# Mutating a nanobody against a Kordia glycoside hydrolase family 13 domain protein

The target is a glycoside hydrolase family 13 N-terminal domain-containing protein from Kordia, possibly just one domain of it.

Target sequence: MKQLKIIVATLVLFSIASCVQETHEKSITFKVDMNAIDNAQNVGMKGNFTNPSWQKMIPLTDENNDGIYEVTIRRKTASNAIQFKFVNQNEHYELRDQPNRSLKLEYKPQTITYETIFDVKEATITTK

Starting nanobody, numbered sequentially rather than by an antibody scheme: EVQLVESGGGLVQAGGSLRLSCVASGISSNLGYMAWYRQPPGNERDWVATIFFEYKRYADSVKGRFTVSRDNAKNTLYLQMNSLEPEDTATYYCWDRSRRIWGQGTLVTVSS

Co-folded model of the target and the binder:
């Protein structure tokens, strides 16, 4: 009975250690076209990768004055996807009653551009 | 090198129509995320229309009068402008959003 308990504990320890994955740096540029939106202000995004999750708004800015709001986010992660939505006026979510946006991530360093229109589920994704 | 060249601008009377073209060179057939902007004399550049996948979006000032379209086989973006008004006078630019490339512009003058 003691020898069986030791063997089981050893196997559990090996299993825990073998589940640790390396993190990889992601550089993701998000671009959302707000041109068709009345009163675009305090434009941002929330997602499962924010801290706190879905509560902290990451602001997007329109520095080019072309109605396209942008942010570049750099994170080290082992995640295989992120989920998010854009918001207007701090908390008015896009895509009402529709699924969150999802961006698949690969297990390697990536530079990604995600481009879309507010309230349009389709996006153009470019990976370098 | 990728380039955008607009054409089809000119002088037209109020109430008239023009069709602008924007030909893209040096790219594949995918013009997926394109827009038209215009710059009236002495003013800032204003958004006019966007085409993205099957979606088309228009500024309120041009809804019902302008139509954006594209022909991917010809790498060409179009703007059909109907019921033109003097306030539509501007230099019109096409914009490839994904590649961040502006065209050179084509001048549209609408006389009353």
């Amino acid at each position: 009975m003691k020898q069986l308990k030791i063997i089981v504990a050893t196997l559990v320890l090996f299993s825990i250690a073998s589940c640790v994955q390396e993190t990889h740096e992601k550089s993701i540029t998000f671009k959302v076209d707000m041109n068709a939106i009345d009163n675009a202000q305090n434009v941002g995004m929330k997602g499962n990768f924010t801290n706190p999750s879905w509560q902290k708004m990451i602001p997007l800015t329109d520095e080019n004055n072309d109605g396209i709001y942008e942010v570049t986010i750099r994170r080290k992660t082992a995640s295989n996807a992120i989920q998010f939505k854009f918001v207007n006026q701090n908390e008015h979510y896009e895509l009402r009653d529709q699924p969150n946006r999802s961006l698949k991530l690969e297990y390697k360093p990536q530079t990604i551009t995600y481009e879309t229109i507010f309230d349009v589920k389709e996006a153009t994704i470019t990976t370098k | 090198e990728v380039q955008l060249v607009e054409s089809g601008g000119g002088l037209v009377q109020a109430g008239g129509s023009l069709r602008l073209s924007c030909v893209a060179s040096g790219i594949s057939s995918n013009l997926g995320y394109m827009a038209w902007y215009r710059q009236p004399p002495g003013n800032e550049r204003d958004w006019v229309a966007t085409i993205f996948f099957e979606y088309k979006r228009y500024a309120d000032s041009v809804k019902g009068r302008f139509t954006v379209s594209r022909d991917n086989a010809k790498n060409t973006l179009y703007l059909q402008m109907n019921s033109l008004e003097p306030e539509d006078t501007a230099t019109y630019y096409c914009w490839d959003r994904s590649r961040r490339i502006w065209g050179q512009g084509t001048l549209v003058t609408v006389s009353s």

All structures and binding effects here are computed, and none has been measured.

## Y55H, R57H and R97K

The starting nanobody is our first incumbent, the design to beat. Its CDR2 Tyr55 touches target Val120 and hydrogen-bonds to Glu122, while Arg57 rests on target Ala36. Its CDR3 Arg97 lies against target Ile68 and forms a salt bridge with Glu115. How do two histidines and a lysine affect predicted binding strength?

It decreases. The variant has no reliable docked position, so the responsible mutation is unclear.

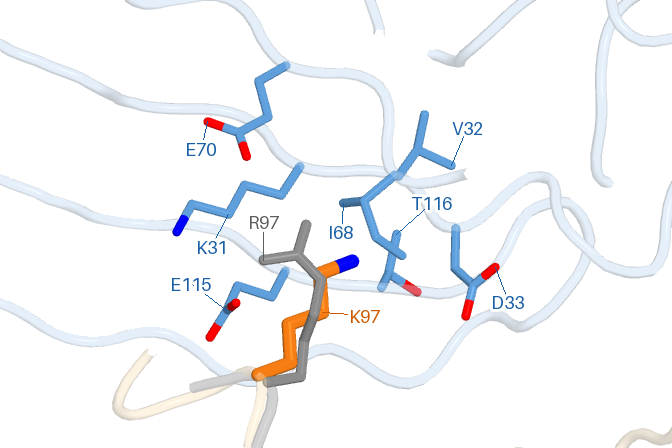
R97K, overlaid on the earlier pose near target Lys31, Ile68 and Glu115, with the old side chain gray, the new one orange and target residues blue. Only one of the repeated predictions is pictured each time, with dashes for its possible hydrogen bonds; only those that persist from model to model count as bonds in the text.

## N30D and S98L

The binder's CDR1 Asn30 has no lasting contact, and Ser98 hydrogen-bonds to target Glu115. Do aspartate and leucine enhance predicted affinity?

Yes, and this variant becomes the incumbent. Asp30 stays free, while Leu98 trades the hydrogen bond for packing on target Thr124. Nonpolar contact may be worth more here, though the aspartate could also contribute.

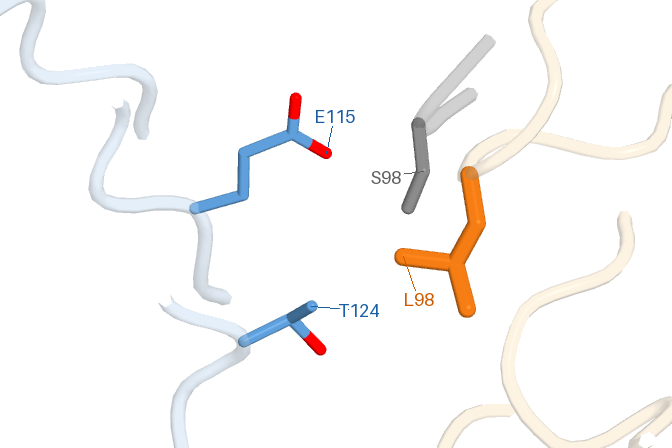
S98L beside target Glu115 and Thr124.

## F52I and Y55H

The binder's CDR2 Phe52 covers target Thr116, Ile117, Val120, Glu122 and Ala123, and Tyr55 adjoins it on Val120 and Glu122. With isoleucine and histidine, does predicted binding go up, down or stay flat?

Down, sharply, with no dependable pose. A branched side chain may be unable to cover the patch as a flat ring does.

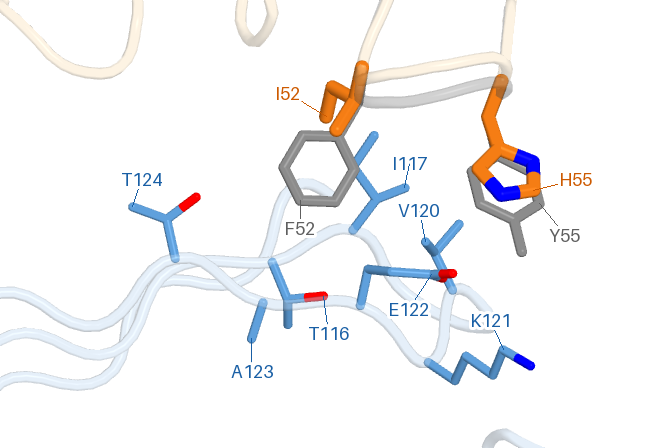
F52I and Y55H, overlaid on the earlier pose near target Ile117, Val120 and Glu122.

## F52Q and Y55N

The same two binder rings, around target Val120 and Glu122, now become polar amides. Does the model suggest this favours binding or disfavours it?

It strongly disfavours it, and docking becomes uncertain. Amides are probably poor partners for the greasy side chains of target Ile117 and Val120.

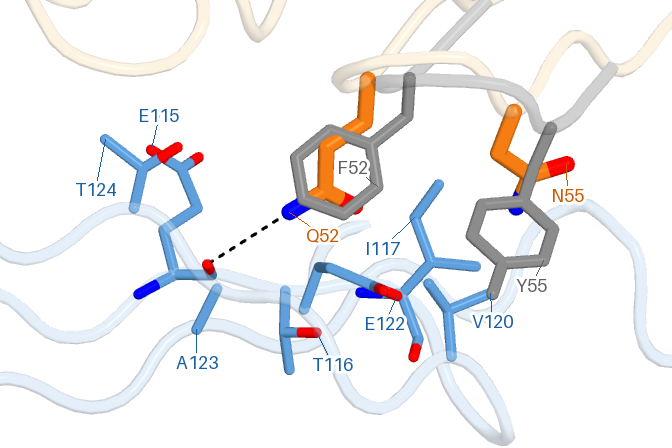
F52Q and Y55N near target Ile117, Val120 and Glu122.

## F52L and L98I

Leucine replaces the binder's Phe52 on the Ile117 patch of the target, and Leu98, on target Thr124, becomes isoleucine. Is this likely to strengthen binding?

No, predicted binding is far weaker, and no clear pose emerges. Both mutations preserve hydrophobicity, which suggests that shape matters too.

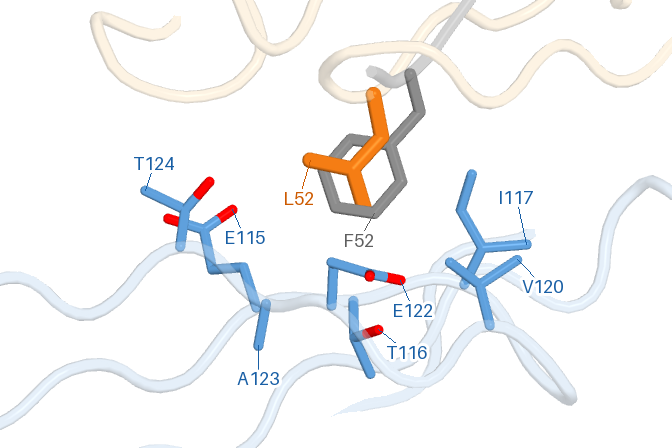
F52L near target Thr116, Ile117 and Val120.

## F52M and F53I

The binder's Phe52 and neighbouring Phe53 both touch target Glu122. What do methionine and isoleucine do to predicted binding strength?

It falls steeply, and the model cannot place the binder with confidence. Flexible methionine may be no substitute for a rigid ring, although losing Phe53 could also hurt.

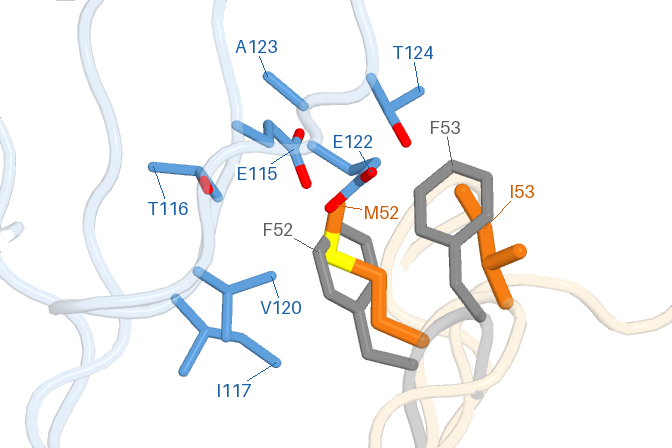
F52M and F53I near target Ile117, Glu122 and Ala123.

## Y33R, F52I and R97F

In the incumbent, CDR1 Tyr33 grazes target Asp33, Glu115, Thr116 and Ile117, Phe52 covers its patch, and Arg97 touches target Ile68. Do arginine, isoleucine and phenylalanine enhance predicted affinity?

No, it is greatly diminished, with no trustworthy pose. Arginine might seem suited to the nearby acids, but losing Phe52 could mask any benefit.

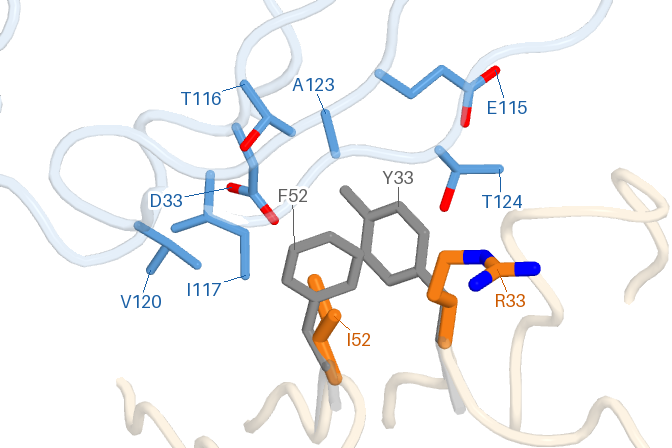
F52I and Y33R, overlaid on the earlier pose near target Asp33, Glu115 and Ile117.

## F53Y, R57V and R97F

The binder's Phe53, Arg57 and Arg97 lie against target Glu122, Ala36 and Ile68, respectively. Do tyrosine, valine and phenylalanine send predicted binding up or down, or leave it flat?

Down. Tyr53 hydrogen-bonds to target Thr124, while Val57 and Phe97 keep the old packing partners. These contacts do not explain the decline.

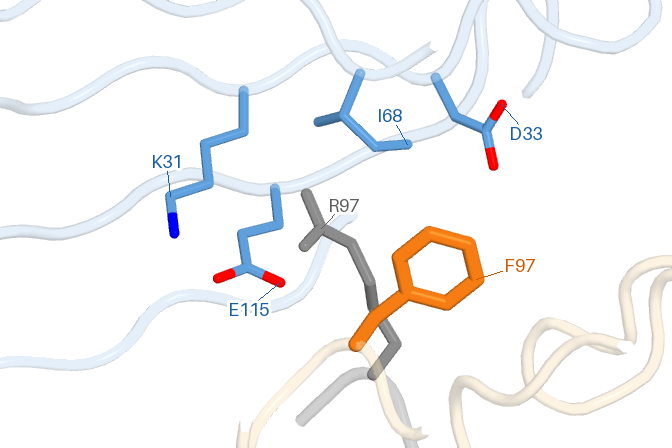
R97F near target Lys31, Asp33, Ile68 and Glu115.

## Y33N, Y55T and R100A

The binder's Tyr33 skims the surface around target Glu115, and Tyr55 meets target Val120 and Glu122. CDR3 Arg100 forms a salt bridge with target Glu115 but sits near the like-charged Lys31. Are three smaller residues predicted to favour binding or disfavour it?

Neither, it seems, so the incumbent stays. Asn33 hydrogen-bonds to target Glu115, Thr55 retains Val120, and Ala100 loses contact, while the binder's Arg97 gains a salt bridge with target Asp33. Gains and losses may cancel.

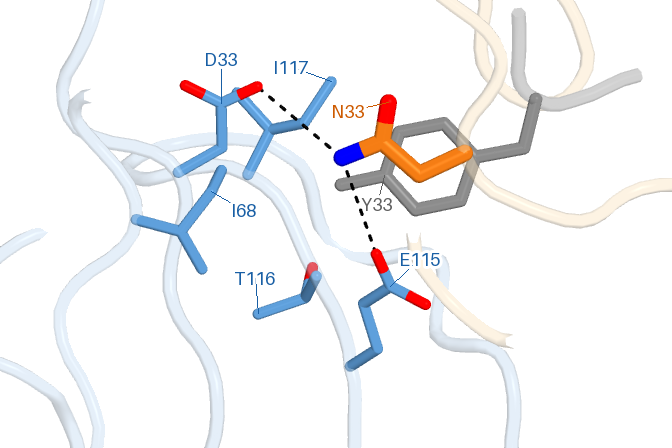
Y33N near target Asp33, Glu115 and Ile117.

## F52W and R97S

The binder's Phe52, on target Thr116 through Ala123, grows to tryptophan, and Arg97, on target Ile68, shrinks to serine. Is stronger binding likely?

No, it is predicted to weaken, and the pose is uncertain. Tryptophan may be too bulky, or serine too small to cover Ile68.

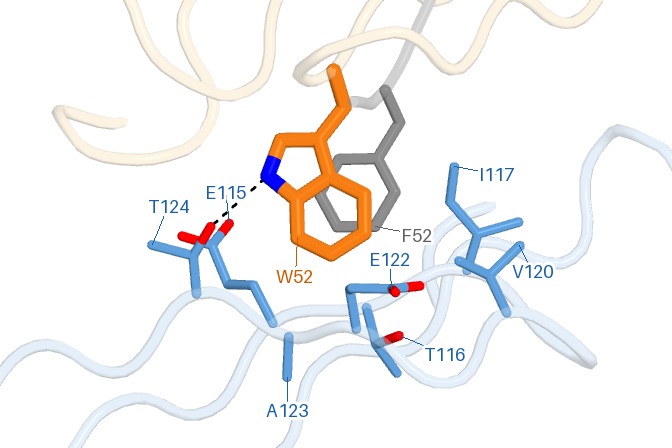
F52W near target Ile117, Val120 and Ala123.

## R97P and R100Q

Both binder arginines sit near target Lys31, with Arg97 touching Ile68 and Arg100 pairing with Glu115. How do proline and glutamine change predicted binding strength?

It increases, giving a new incumbent. Pro97 only brushes target Ile68 and Glu115, and Gln100 brushes target Lys31 and Asn64. Relief from repulsion by Lys31 may outweigh the lost salt bridge.

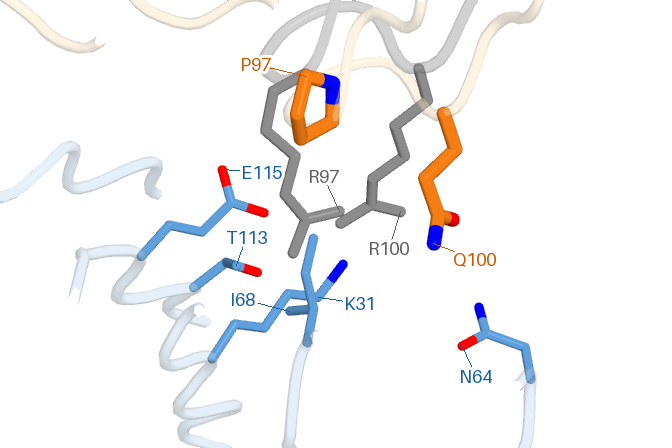
R97P and R100Q near target Lys31, Asn64, Ile68 and Glu115.

## Y33E, Y55R and L98R

The binder's Tyr33 now hydrogen-bonds to target Asp33, Tyr55 meets target Val120 and Glu122, and Leu98 touches target Glu115 and Thr124. Do a glutamate and two arginines enhance predicted affinity?

No, it drops severely, leaving no credible pose. Glu33 would face acidic target residues, and the arginines may disrupt nonpolar packing.

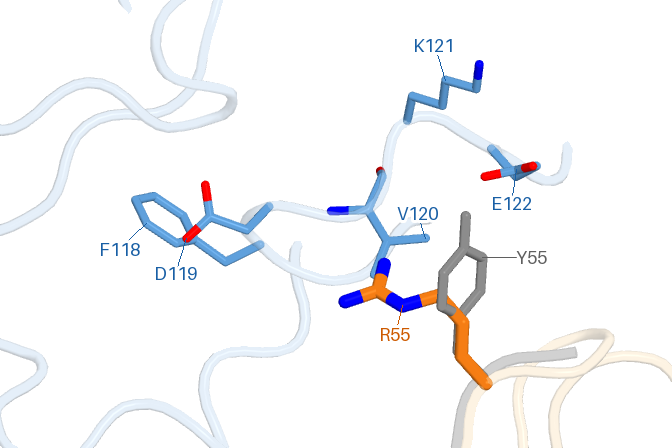
Y55R, overlaid on the earlier pose near target Asp119, Val120 and Glu122.

## G32I, P97R and Q100K

The binder's CDR1 Gly32 has no regular partner, Pro97 grazes target Ile68, and Gln100 grazes target Lys31. With isoleucine, arginine and lysine, is predicted binding up, down or flat?

Flat, and the incumbent stands. Ile32 lightly touches target Thr124, and the binder's Phe52 and Phe53 now reach it too. Arg97 packs on target Ile68, but Lys100 brings positive charge back beside Lys31, perhaps offsetting the added packing.

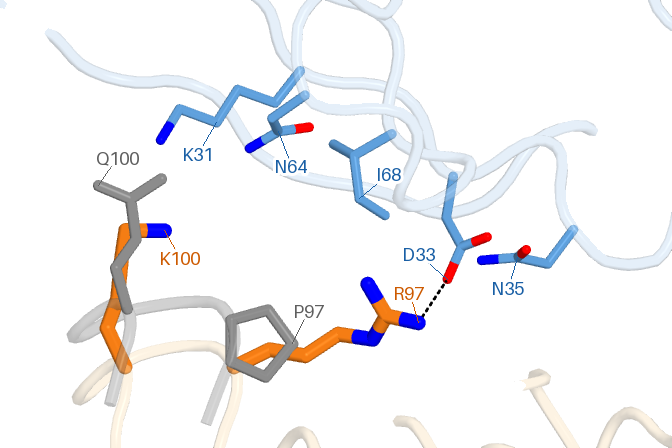
P97R and Q100K near target Lys31, Asp33 and Ile68.

## F52I, E54R and P97L

The binder's Phe52 covers its usual patch, CDR2 Glu54 sits near the like-charged target Glu122, and Pro97 skims target Ile68. Are isoleucine, arginine and leucine expected to favour binding or disfavour it?

They disfavour it heavily, and no settled pose remains. Reversing the charge at 54 looks helpful on paper, but losing Phe52 probably dominates.

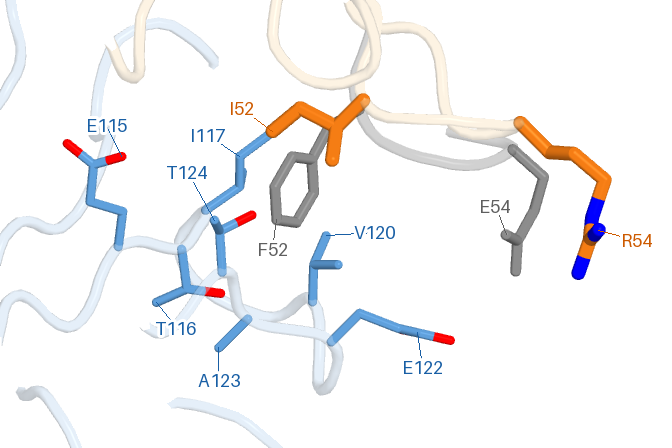
F52I and E54R, overlaid on the earlier pose near target Ile117, Val120 and Glu122.

## K56T, R57K and P97L

The binder's CDR2 Lys56 makes no steady contact, Arg57 rests on target Ala36, and Pro97 just reaches target Ile68. Are threonine, lysine and leucine likely to strengthen binding?

Yes, the prediction improves, and this becomes the incumbent. Thr56 remains free, Lys57 touches target Ala36 and Ile117, and Leu97 packs on target Ile68. Leucine plausibly supplies the packing arginine did without its charge.

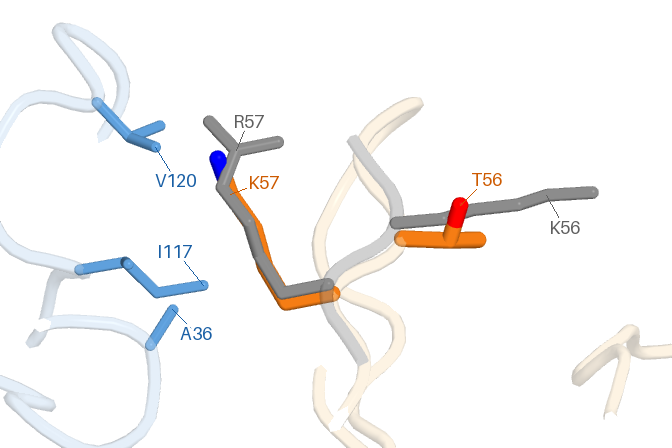
R57K and K56T near target Ala36, Ile117 and Val120.

## S29E and G32I

Neither Ser29 nor Gly32 in the binder's CDR1 holds a contact with the target. What impact do glutamate and isoleucine have on predicted binding strength?

It rises greatly, and both are carried forward. Glu29 has no steady partner, but Ile32 grazes target Thr124, and the binder's Phe52 and Phi53 pack against it. That shift also accompanied G32I earlier, so isoleucine may help position the rings, although glutamate's share is unknown.

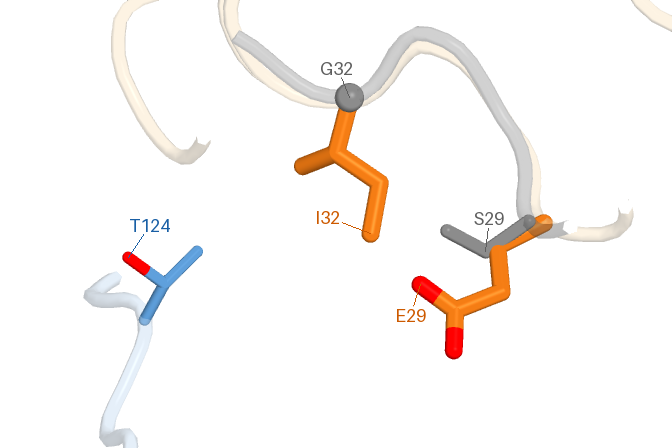
G32I and S29E with target Thr124.

## T50Q and L98W

The binder's CDR2 Thr50 lightly touches target Asp33 and Ile117, and Leu98 rests on target Thr124. Do the larger glutamine and tryptophan enhance predicted affinity?

No, it is much diminished, and the docking is unreliable. Either side chain could crowd the interface.

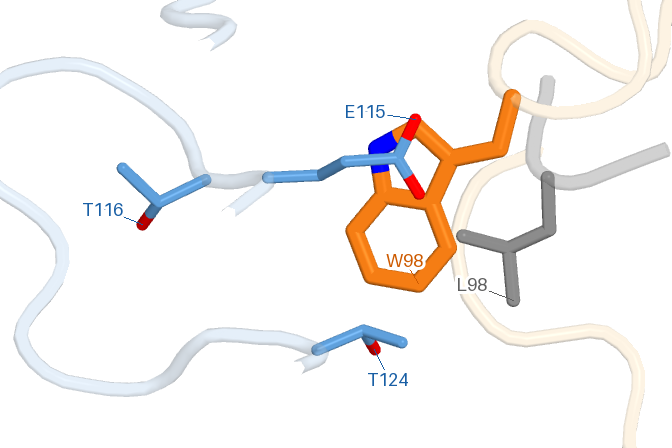
L98W near target Glu115, Thr116 and Thr124.

## Y55V, L98V and Q100N

The binder's Tyr55 touches target Val120 and hydrogen-bonds to Glu122, Leu98 sits on target Thr124, and Gln100 skims target Lys31. With two valines and an asparagine, is predicted binding up, down or flat?

Up, making this the incumbent. Val55 keeps target Val120, Val98 keeps Thr124, and Asn100 is free. The binder's Tyr33 gains packing on target Glu115, while Phe52 leaves Thr124. Compact side chains may fit better, and the hydrogen bond to Glu122 appears dispensable.

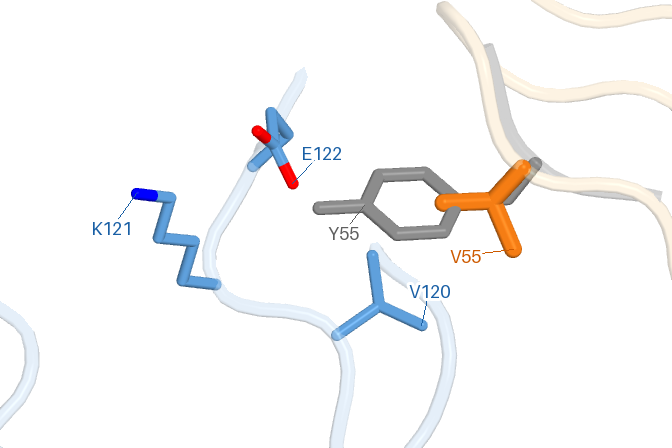
Y55V near target Val120, Lys121 and Glu122.

## Y33A and L97F

The binder's Tyr33 hydrogen-bonds to target Asp33 and packs on Glu115 and Ile117, while Leu97 touches target Ile68. Are alanine and phenylalanine predicted to favour binding or disfavour it?

They strongly disfavour it, so the incumbent stays. Ala33 loses tyrosine's contacts, and although Phe97 keeps target Ile68, the binder's Trp95 leaves target Asp66. Unlike the earlier asparagine, alanine offers no replacement hydrogen bond, which may explain part of the loss.

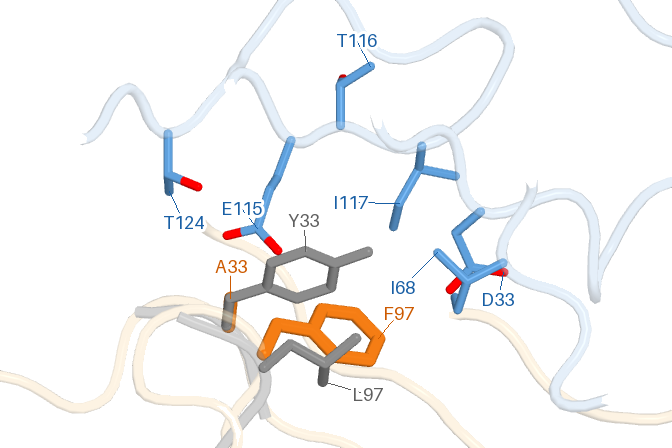
Y33A and L97F near target Asp33, Ile68, Glu115 and Ile117.

## What this target wants from a binder

The best design carries S29E, N30D, G32I, Y55V, K56T, R57K, R97L, S98V and R100N. It is predicted to bind far better than the start, with a confidently modelled interface.

Final sequence: EVQLVESGGGLVQAGGSLRLSCVASGISEDLIYMAWYRQPPGNERDWVATIFFEVTKYADSVKGRFTVSRDNAKNTLYLQMNSLEPEDTATYYCWDLVRNIWGQGTLVTVSS

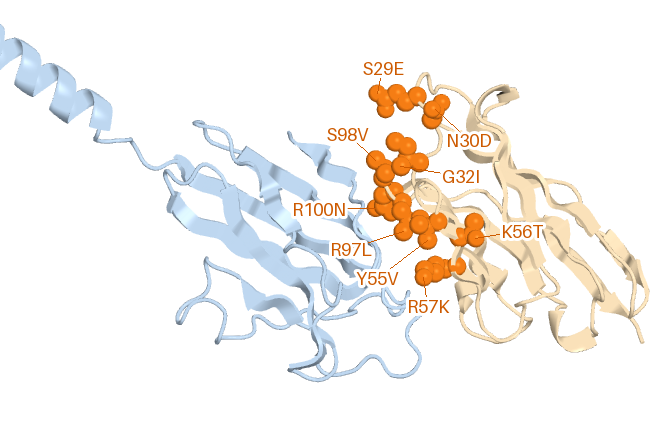
The final complex, with the target pale blue, the binder pale orange and side chains that differ from the start as orange spheres.

The predictions favour phenylalanine at binder position 52, covering target Thr116, Ile117, Val120, Glu122 and Ala123. Every replacement lost a reliable pose, though none was tried alone. Phe53 extends this patch to target Thr124, perhaps helped by Ile32. Position 33 seems to need a side chain that hydrogen-bonds to the target's acids, as tyrosine does with Asp33.

Around that core, they favour modest aliphatic side chains: Val55 on target Val120, Leu97 on Ile68 and Val98 on Thr124. The binder's Lys57 rests on target Ala36 and Ile117. Its Tyr37, Trp47 and Trp95, never varied, cover target Asn35, Ala36, Asp66 and Ile68.

The features to avoid, each inferred from combined mutations, are positive charge at binder positions 97 and 100 near target Lys31, phenylalanine at 97, alanine or charged residues at 33, and bulky replacements at 50 and 98.